Designing a minibinder against a bacterial histidine kinase

The target is a histidine kinase from Pseudomonadota, possibly just one domain of it. The site is a mostly helical surface bordered by loops, where hydrophobic side chains lie among polar and charged ones.

Target sequence: MCSINLDALLRSLVSDYQDAGHSIAVTGQLGRPIRSAPLALKRILSNLLDNALKFGTQVEIGLQGLAADQISITVMDRGPGIPVAELNAVLQPYYRVENSRNRDTGGSGLGLAIAQQLSLTLGGSLHLSNRDGGGLLAELRLPNRDA

Starting binder, 94 residues: QSLAEQFREVAQEVYDEEEGVENPEEEVDFMVIEFQAAFRLLFGRDPADPRVRISRRQFRALRRLMEREGRRVSRRQYRNARRIMRRLRRRLFR

Predicted structure:
Amino acid sequence: MCSINLDALLRSLVSDYQDAGHSIAVTGQLGRPIRSAPLALKRILSNLLDNALKFGTQVEIGLQGLAADQISITVMDRGPGIPVAELNAVLQPYYRVENSRNRDTGGSGLGLAIAQQLSLTLGGSLHLSNRDGGGLLAELRLPNRDA
Amino acid sequence: QSLAEQFREVAQEVYDEEEGVENPEEEVDFMVIEFQAAFRLLFGRDPADPRVRISRRQFRALRRLMEREGRRVSRRQYRNARRIMRRLRRRLFR
Repeated sequence: MCSINLDALLRSLVSDYQDAGHSIAVTGQLGRPIRSAPLALKRILSNLLDNALKFGTQVEIGLQGLAADQISITVMDRGPGIPVAELNAVLQPYYRVENSRNRDTGGSGLGLAIAQQLSLTLGGSLHLSNRDGGGLLAELRLPNRDA
Repeated sequence: QSLAEQFREVAQEVYDEEEGVENPEEEVDFMVIEFQAAFRLLFGRDPADPRVRISRRQFRALRRLMEREGRRVSRRQYRNARRIMRRLRRRLFR
């Protein structure tokens, strides 16, 4: 855990995606340092951005302070979203293998589950919801710890 | 001594031996966080609990996930995840 400039970390991460040819809109700011794990944060946000870019369009990442002791980072897209019945399942900590299913589904099925586990390890949480008009909203909430 | 503590010790050894690491403490912290996340994802248990154990089969699954996720970060992370898991295997299954 160290003091980090989250605004700069977010801009740097987005710049890497833009250099690779992706379009990502950035909104909001925090305006002060926080104590966190910068490599783990980059990992969470990369998993969220990769998911949004793979399945959606009009990808956006936002950053804001919430009341007292919370920070909100949102990744949004305009794609199919996730069926309501599956919203809880995509974050489950267990990987199930059944005879009637292909066990090797490629790497894309674990990105959100990993992001959830990393978020919990940092003392935060990850919330998913479908957007009005289509798309997915992924919100990372983190403790607002002094720098 | 928990699995998480044993992992941290091995990770510290690997990074202590490596030259040119700008912030080795930050790298070790990240590797431990990755290990805890991967362990919970696969097994639903807390590797910081000293009563939690791991079988050889479970360890192989964990190693594969750690290496796969390290590859997504960087070649250094991939290489060091492999080194850490190899040494940890020798400690756990002597």

The binder's second helix lies against target Leu39, Ala40, Ile114, Leu118 and Thr121, and its second and third helices both reach target Arg43. Each design mutates the working design, the best binder so far. Nothing here is measured: all structures and effects on binding are computed predictions.

Q: Would a design with E34R and R68M outcompete the starting binder?

A: No, it is predicted to lose. Originally, binder Glu34 in helix 2 forms a salt bridge with target Arg43, while binder Arg68 in helix 3 grazes target Ser108 and Leu110. The variant has no reliable placement. Charge repulsion at position 34 is plausible, but the mutations cannot be judged separately.

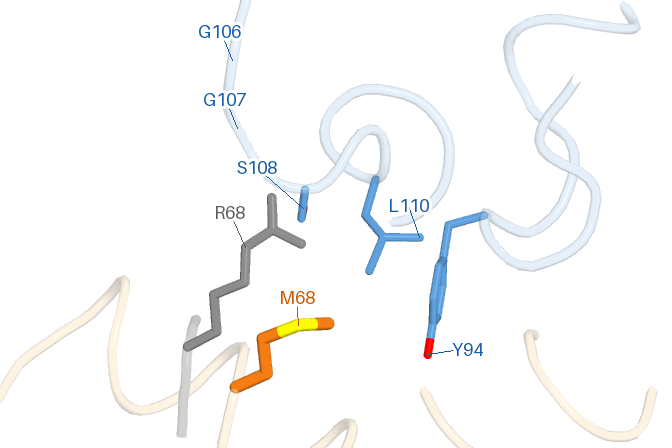
R68M near target Ser108 and Leu110, with the old side chain gray, the new one orange and target residues blue. Throughout, dashed lines are the polar contacts of just the one model drawn; the text counts only contacts that most of the models share.

Q: Up, down or flat: binding after E34K?

A: Down, in the prediction. Binder Lys34 gives up the salt bridge and rests against target Ile114. The binder shifts, and its Glu27 pairs with target Arg43 instead. A positive charge may be unwelcome near that arginine.

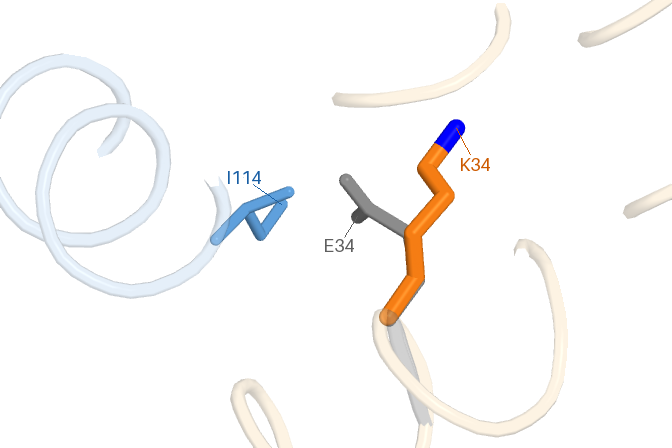
E34K near target Ile114, with the old binder laid onto the new pose.

Q: Is R40L good or bad news for binding?

A: Bad news: predicted binding suffers. Binder Arg40, in helix 2, hydrogen-bonds to target Thr121. Leucine cannot, and only brushes target Pro93 and Gln117. Contacts with target Met1 and Pro38 also disappear, leaving the cause uncertain.

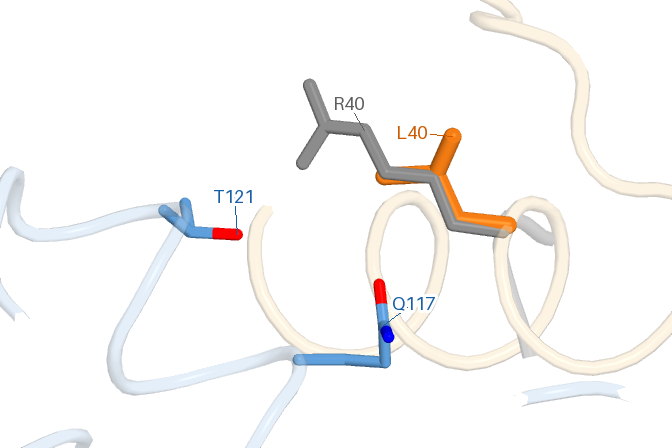
R40L near target Gln117 and Thr121.

Q: How does a design with Q36Y and G44L compare with the working design?

A: It is expected to bind far more weakly. Binder Gln36 in helix 2 skims target Thr121, and binder Gly44, in a loop, has no lasting contact. The variant finds no dependable pose. Tyrosine may crowd the interface, or the loop may need glycine's flexibility.

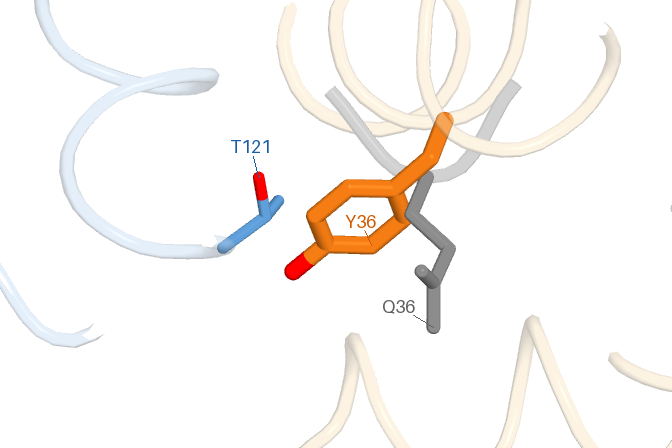
Q36Y near target Thr121.

Q: Would the R40G design outcompete the working design?

A: Plausibly not; they are predicted to be evenly matched, so we keep arginine. Binder Gly40 loses the bond to target Thr121 and barely reaches the target loop from Pro93 to Arg96. The binder shifts, bringing its Phe30 and Ile33 onto target Leu118, which may compensate. The lost bond alone therefore seems a poor explanation for R40L.

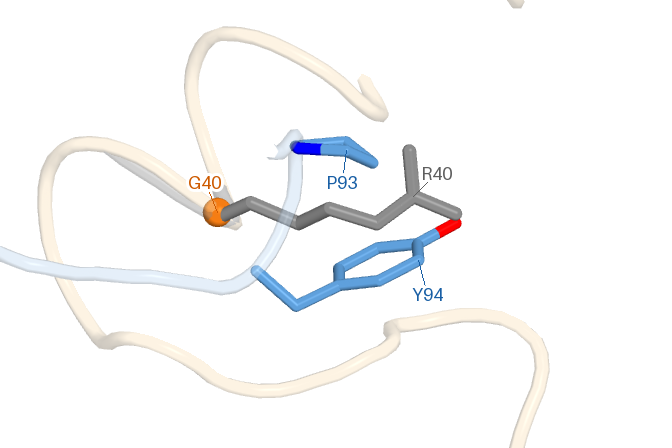
R40G near target Pro93 and Tyr94, with the old binder laid onto the new pose.

Q: Does binding go up, down or stay flat after L41R?

A: Far down, as modelled. Binder Leu41 in helix 2 nestles against target Pro93 and Ile114, whereas the arginine variant cannot be placed with confidence. This hydrophobic spot probably cannot accommodate a long, charged side chain.

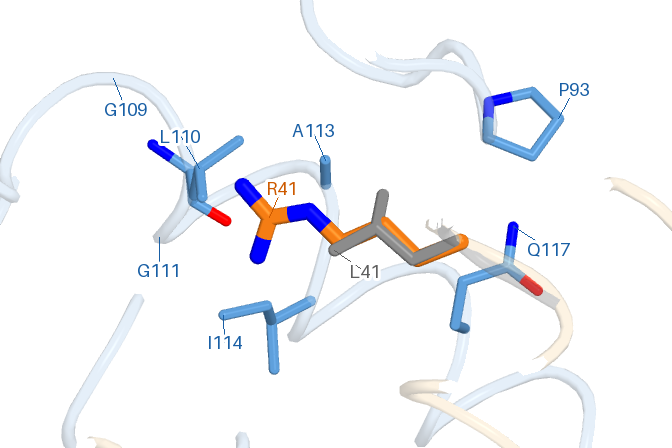
L41R near target Pro93 and Ile114, with the variant laid onto the earlier pose.

Q: What is the news for binding with E34F and Q36R?

A: Very good: predicted binding rises sharply, and this becomes the working design. At binder position 34, the salt bridge to target Arg43 gives way to a light touch on target Leu118. Binder Arg36 lies against target Thr121, which glutamine only skimmed, while binder Arg40 loses its bond there. The salt bridge is evidently dispensable in this pairing. These modest contacts hardly explain the gain, and neither mutation can claim it alone.

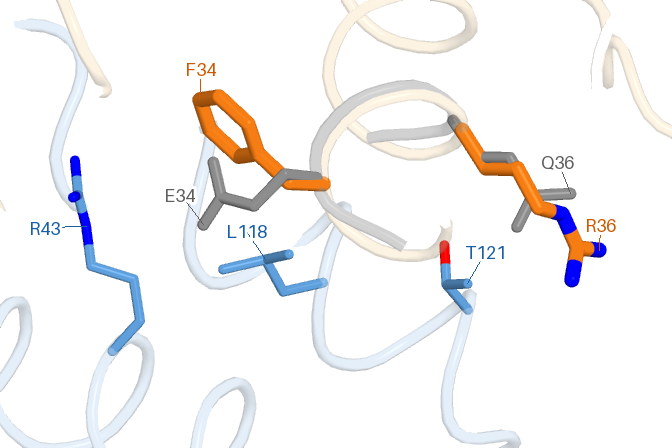
E34F and Q36R near target Arg43, Leu118 and Thr121.

Q: How does the I33A design bind beside the new working design?

A: More weakly, the model predicts. Binder Ile33 in helix 2 sits against target Ala40 and Thr121; alanine scarcely reaches target Leu118 and Thr121. Binder Arg36 loses its packing too. The small side chain probably leaves this patch underfilled.

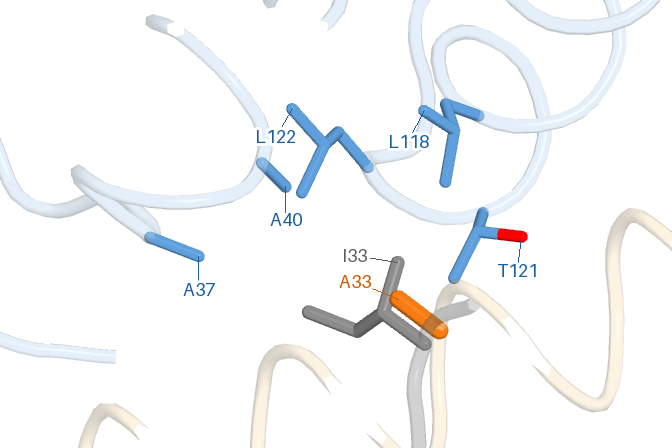
I33A near target Ala40, Leu118 and Thr121.

Q: Would a design with I33L and R40N outcompete the working design?

A: No, it is expected to lose. Binder Leu33 keeps target Thr121 but loses Ala40. Binder Asn40 hydrogen-bonds to target Gln117, which arginine only grazed, while binder Asp29 and Arg36 lose their contacts. Isoleucine's branching may fit better, though either mutation could be responsible.

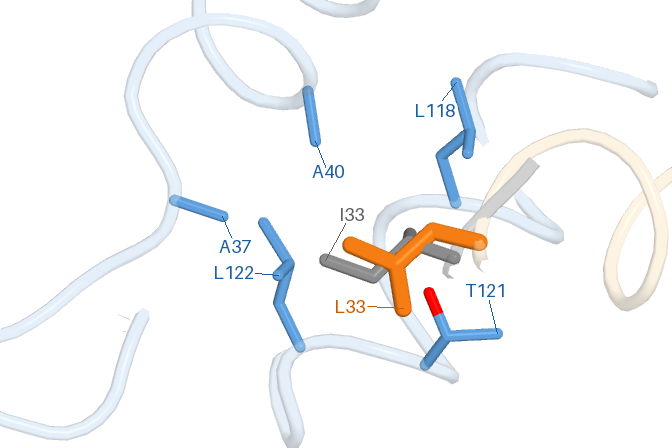
I33L near target Ala40, Thr121 and Leu122.

Q: Up, down or flat after E26K?

A: Steeply down, by prediction. Binder residue 26, in helix 2, touches target Pro38 either way. Binder Asp29 loses its hydrogen bond to the target's Met1 backbone, while binder Arg40 regains target Thr121. That exchange hardly explains the drop; perhaps positive charge is unwelcome near the target's amino terminus.

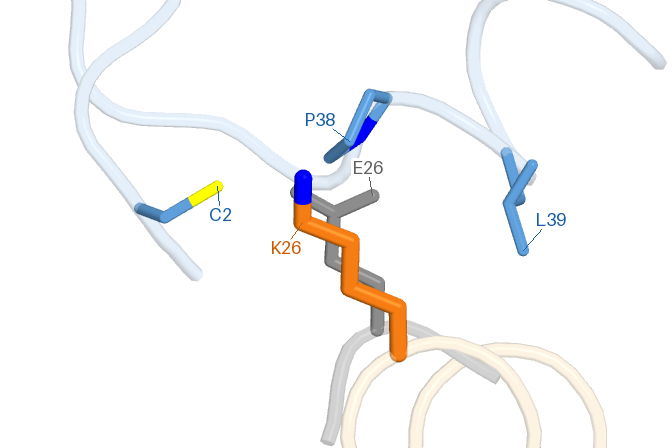
E26K near target Cys2, Pro38 and Leu39.

Q: Are L41F and E69R good or bad news?

A: Very bad: predicted binding falls sharply. In the working design, binder Leu41 contacts target Pro93, Tyr94, Ile114 and Gln117, and binder Glu69 in helix 3 forms a salt bridge with target Arg43. The variant has no trustworthy pose. Crowding by the ring, repulsion between arginines, or both could be at work.

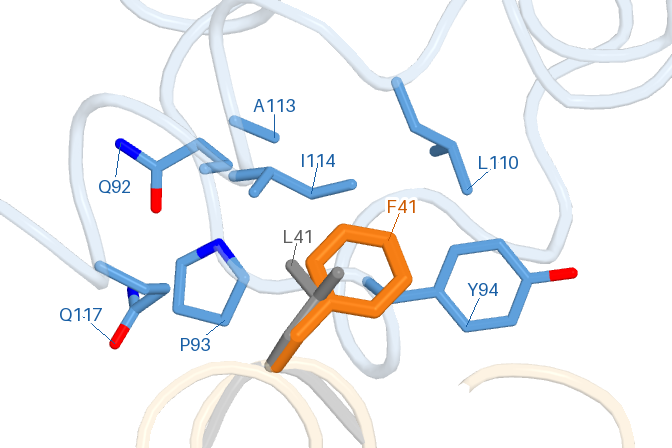
L41F near target Pro93, Tyr94 and Ile114, with the variant laid onto the earlier pose.

Q: How does the R45V design bind compared with the working design?

A: About equally in the prediction, so it is not kept. Neither arginine nor valine at this binder loop position holds a contact with the target, which probably explains the indifference.

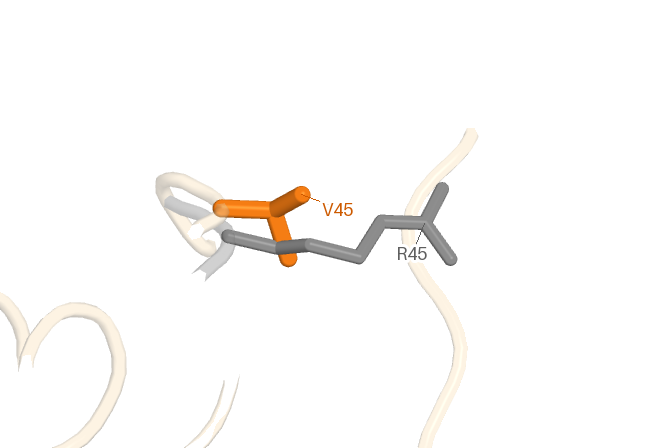
R45V, with no target residue close enough to draw.

Q: Would the A38L design outcompete the working design?

A: Yes, it is predicted to win, and A38L is carried forward. Binder Ala38 in helix 2 has no persistent contact, but leucine reaches target Ile114. Binder Arg40 also recovers its bond to target Thr121. The longer side chain probably helps by burying more hydrophobic surface.

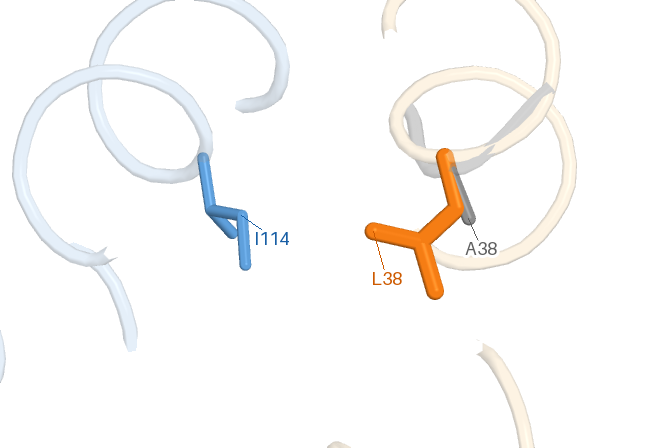
A38L near target Ile114.

Q: Up, down or flat with F34H and E69A?

A: Far down, as computed. Binder His34 brushes target Leu118 much as phenylalanine does. Binder Ala69 keeps a backbone hydrogen bond with target Arg43 but loses the salt bridge, a hydrogen bond to target Ser108 and packing on target Ile114. Those losses point toward E69A, although the more polar ring at 34 may contribute.

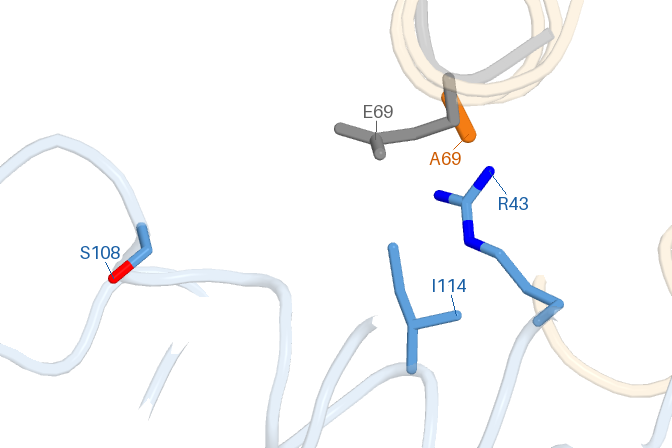
E69A near target Arg43, Ser108 and Ile114.

Q: Is R68K good or bad news?

A: Neither: predicted binding holds about level, and arginine stays. Binder Arg68 leans on target Ser108, whereas lysine just grazes target Arg103, and binder Arg40 stops packing on target Gln117. These contacts seem to contribute little.

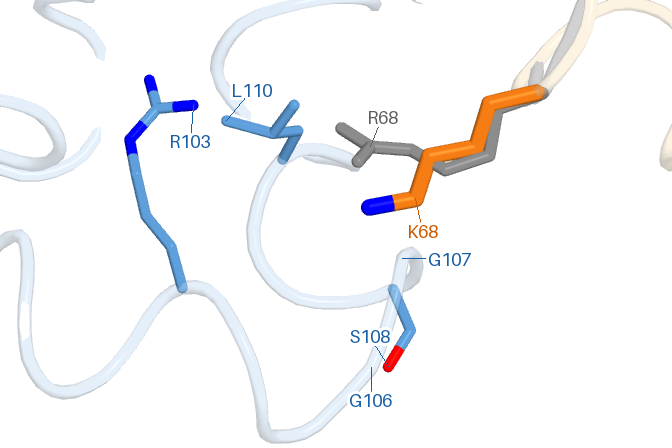
R68K near target Arg103 and Ser108.

Q: How does the A37I design bind compared with the working design?

A: Far more weakly, according to the model. Binder Ala37 in helix 2 tucks against target Gln117 and Leu118. Isoleucine meets target Ala113, Ile114 and Gln117 in a different pose. Its bulk probably keeps the helix from seating as before.

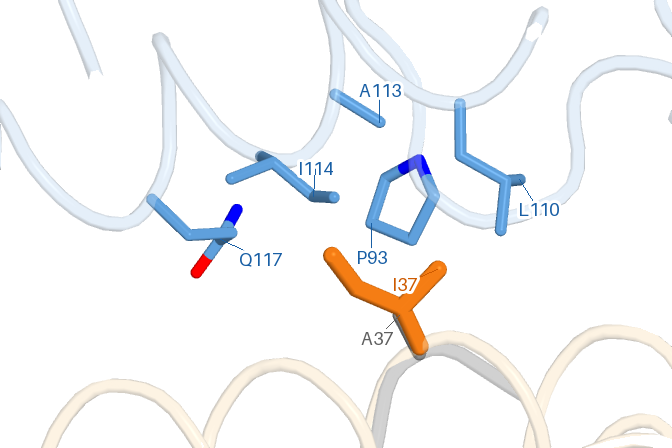
A37I near target Ala113, Ile114 and Gln117, with the old binder laid onto the new pose.

The best design carries E34F, Q36R and A38L. It is predicted to bind far better than the start, with a confidently modelled interface.

Final sequence: QSLAEQFREVAQEVYDEEEGVENPEEEVDFMVIFFRALFRLLFGRDPADPRVRISRRQFRALRRLMEREGRRVSRRQYRNARRIMRRLRRRLFR

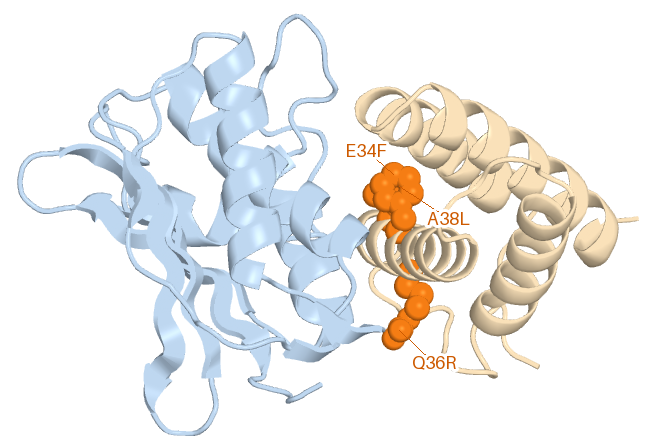
The final complex, with the target pale blue, the binder pale orange and the side chains changed from the start as orange spheres.

So what does this target want? The predictions favor a helix with closely fitted hydrophobic side chains: binder Ile33 against target Ala40, Thr121 and Leu122, small Ala37 against target Gln117 and Leu118, Leu38 on target Ile114, and Leu41 by target Pro93. They favor binder Phe34 and Arg36 as a pair, and Glu26 beside target Pro38. Binder Glu69, facing target Arg43 and Ser108, also looks worth keeping, though it is never changed alone.

Binder positions 45 and 68 tolerate the swaps tried, and 40 tolerates glycine but not leucine. The predictions discourage lysine at binder positions 26 and 34, arginine at 41, alanine at 33 and added bulk at 37.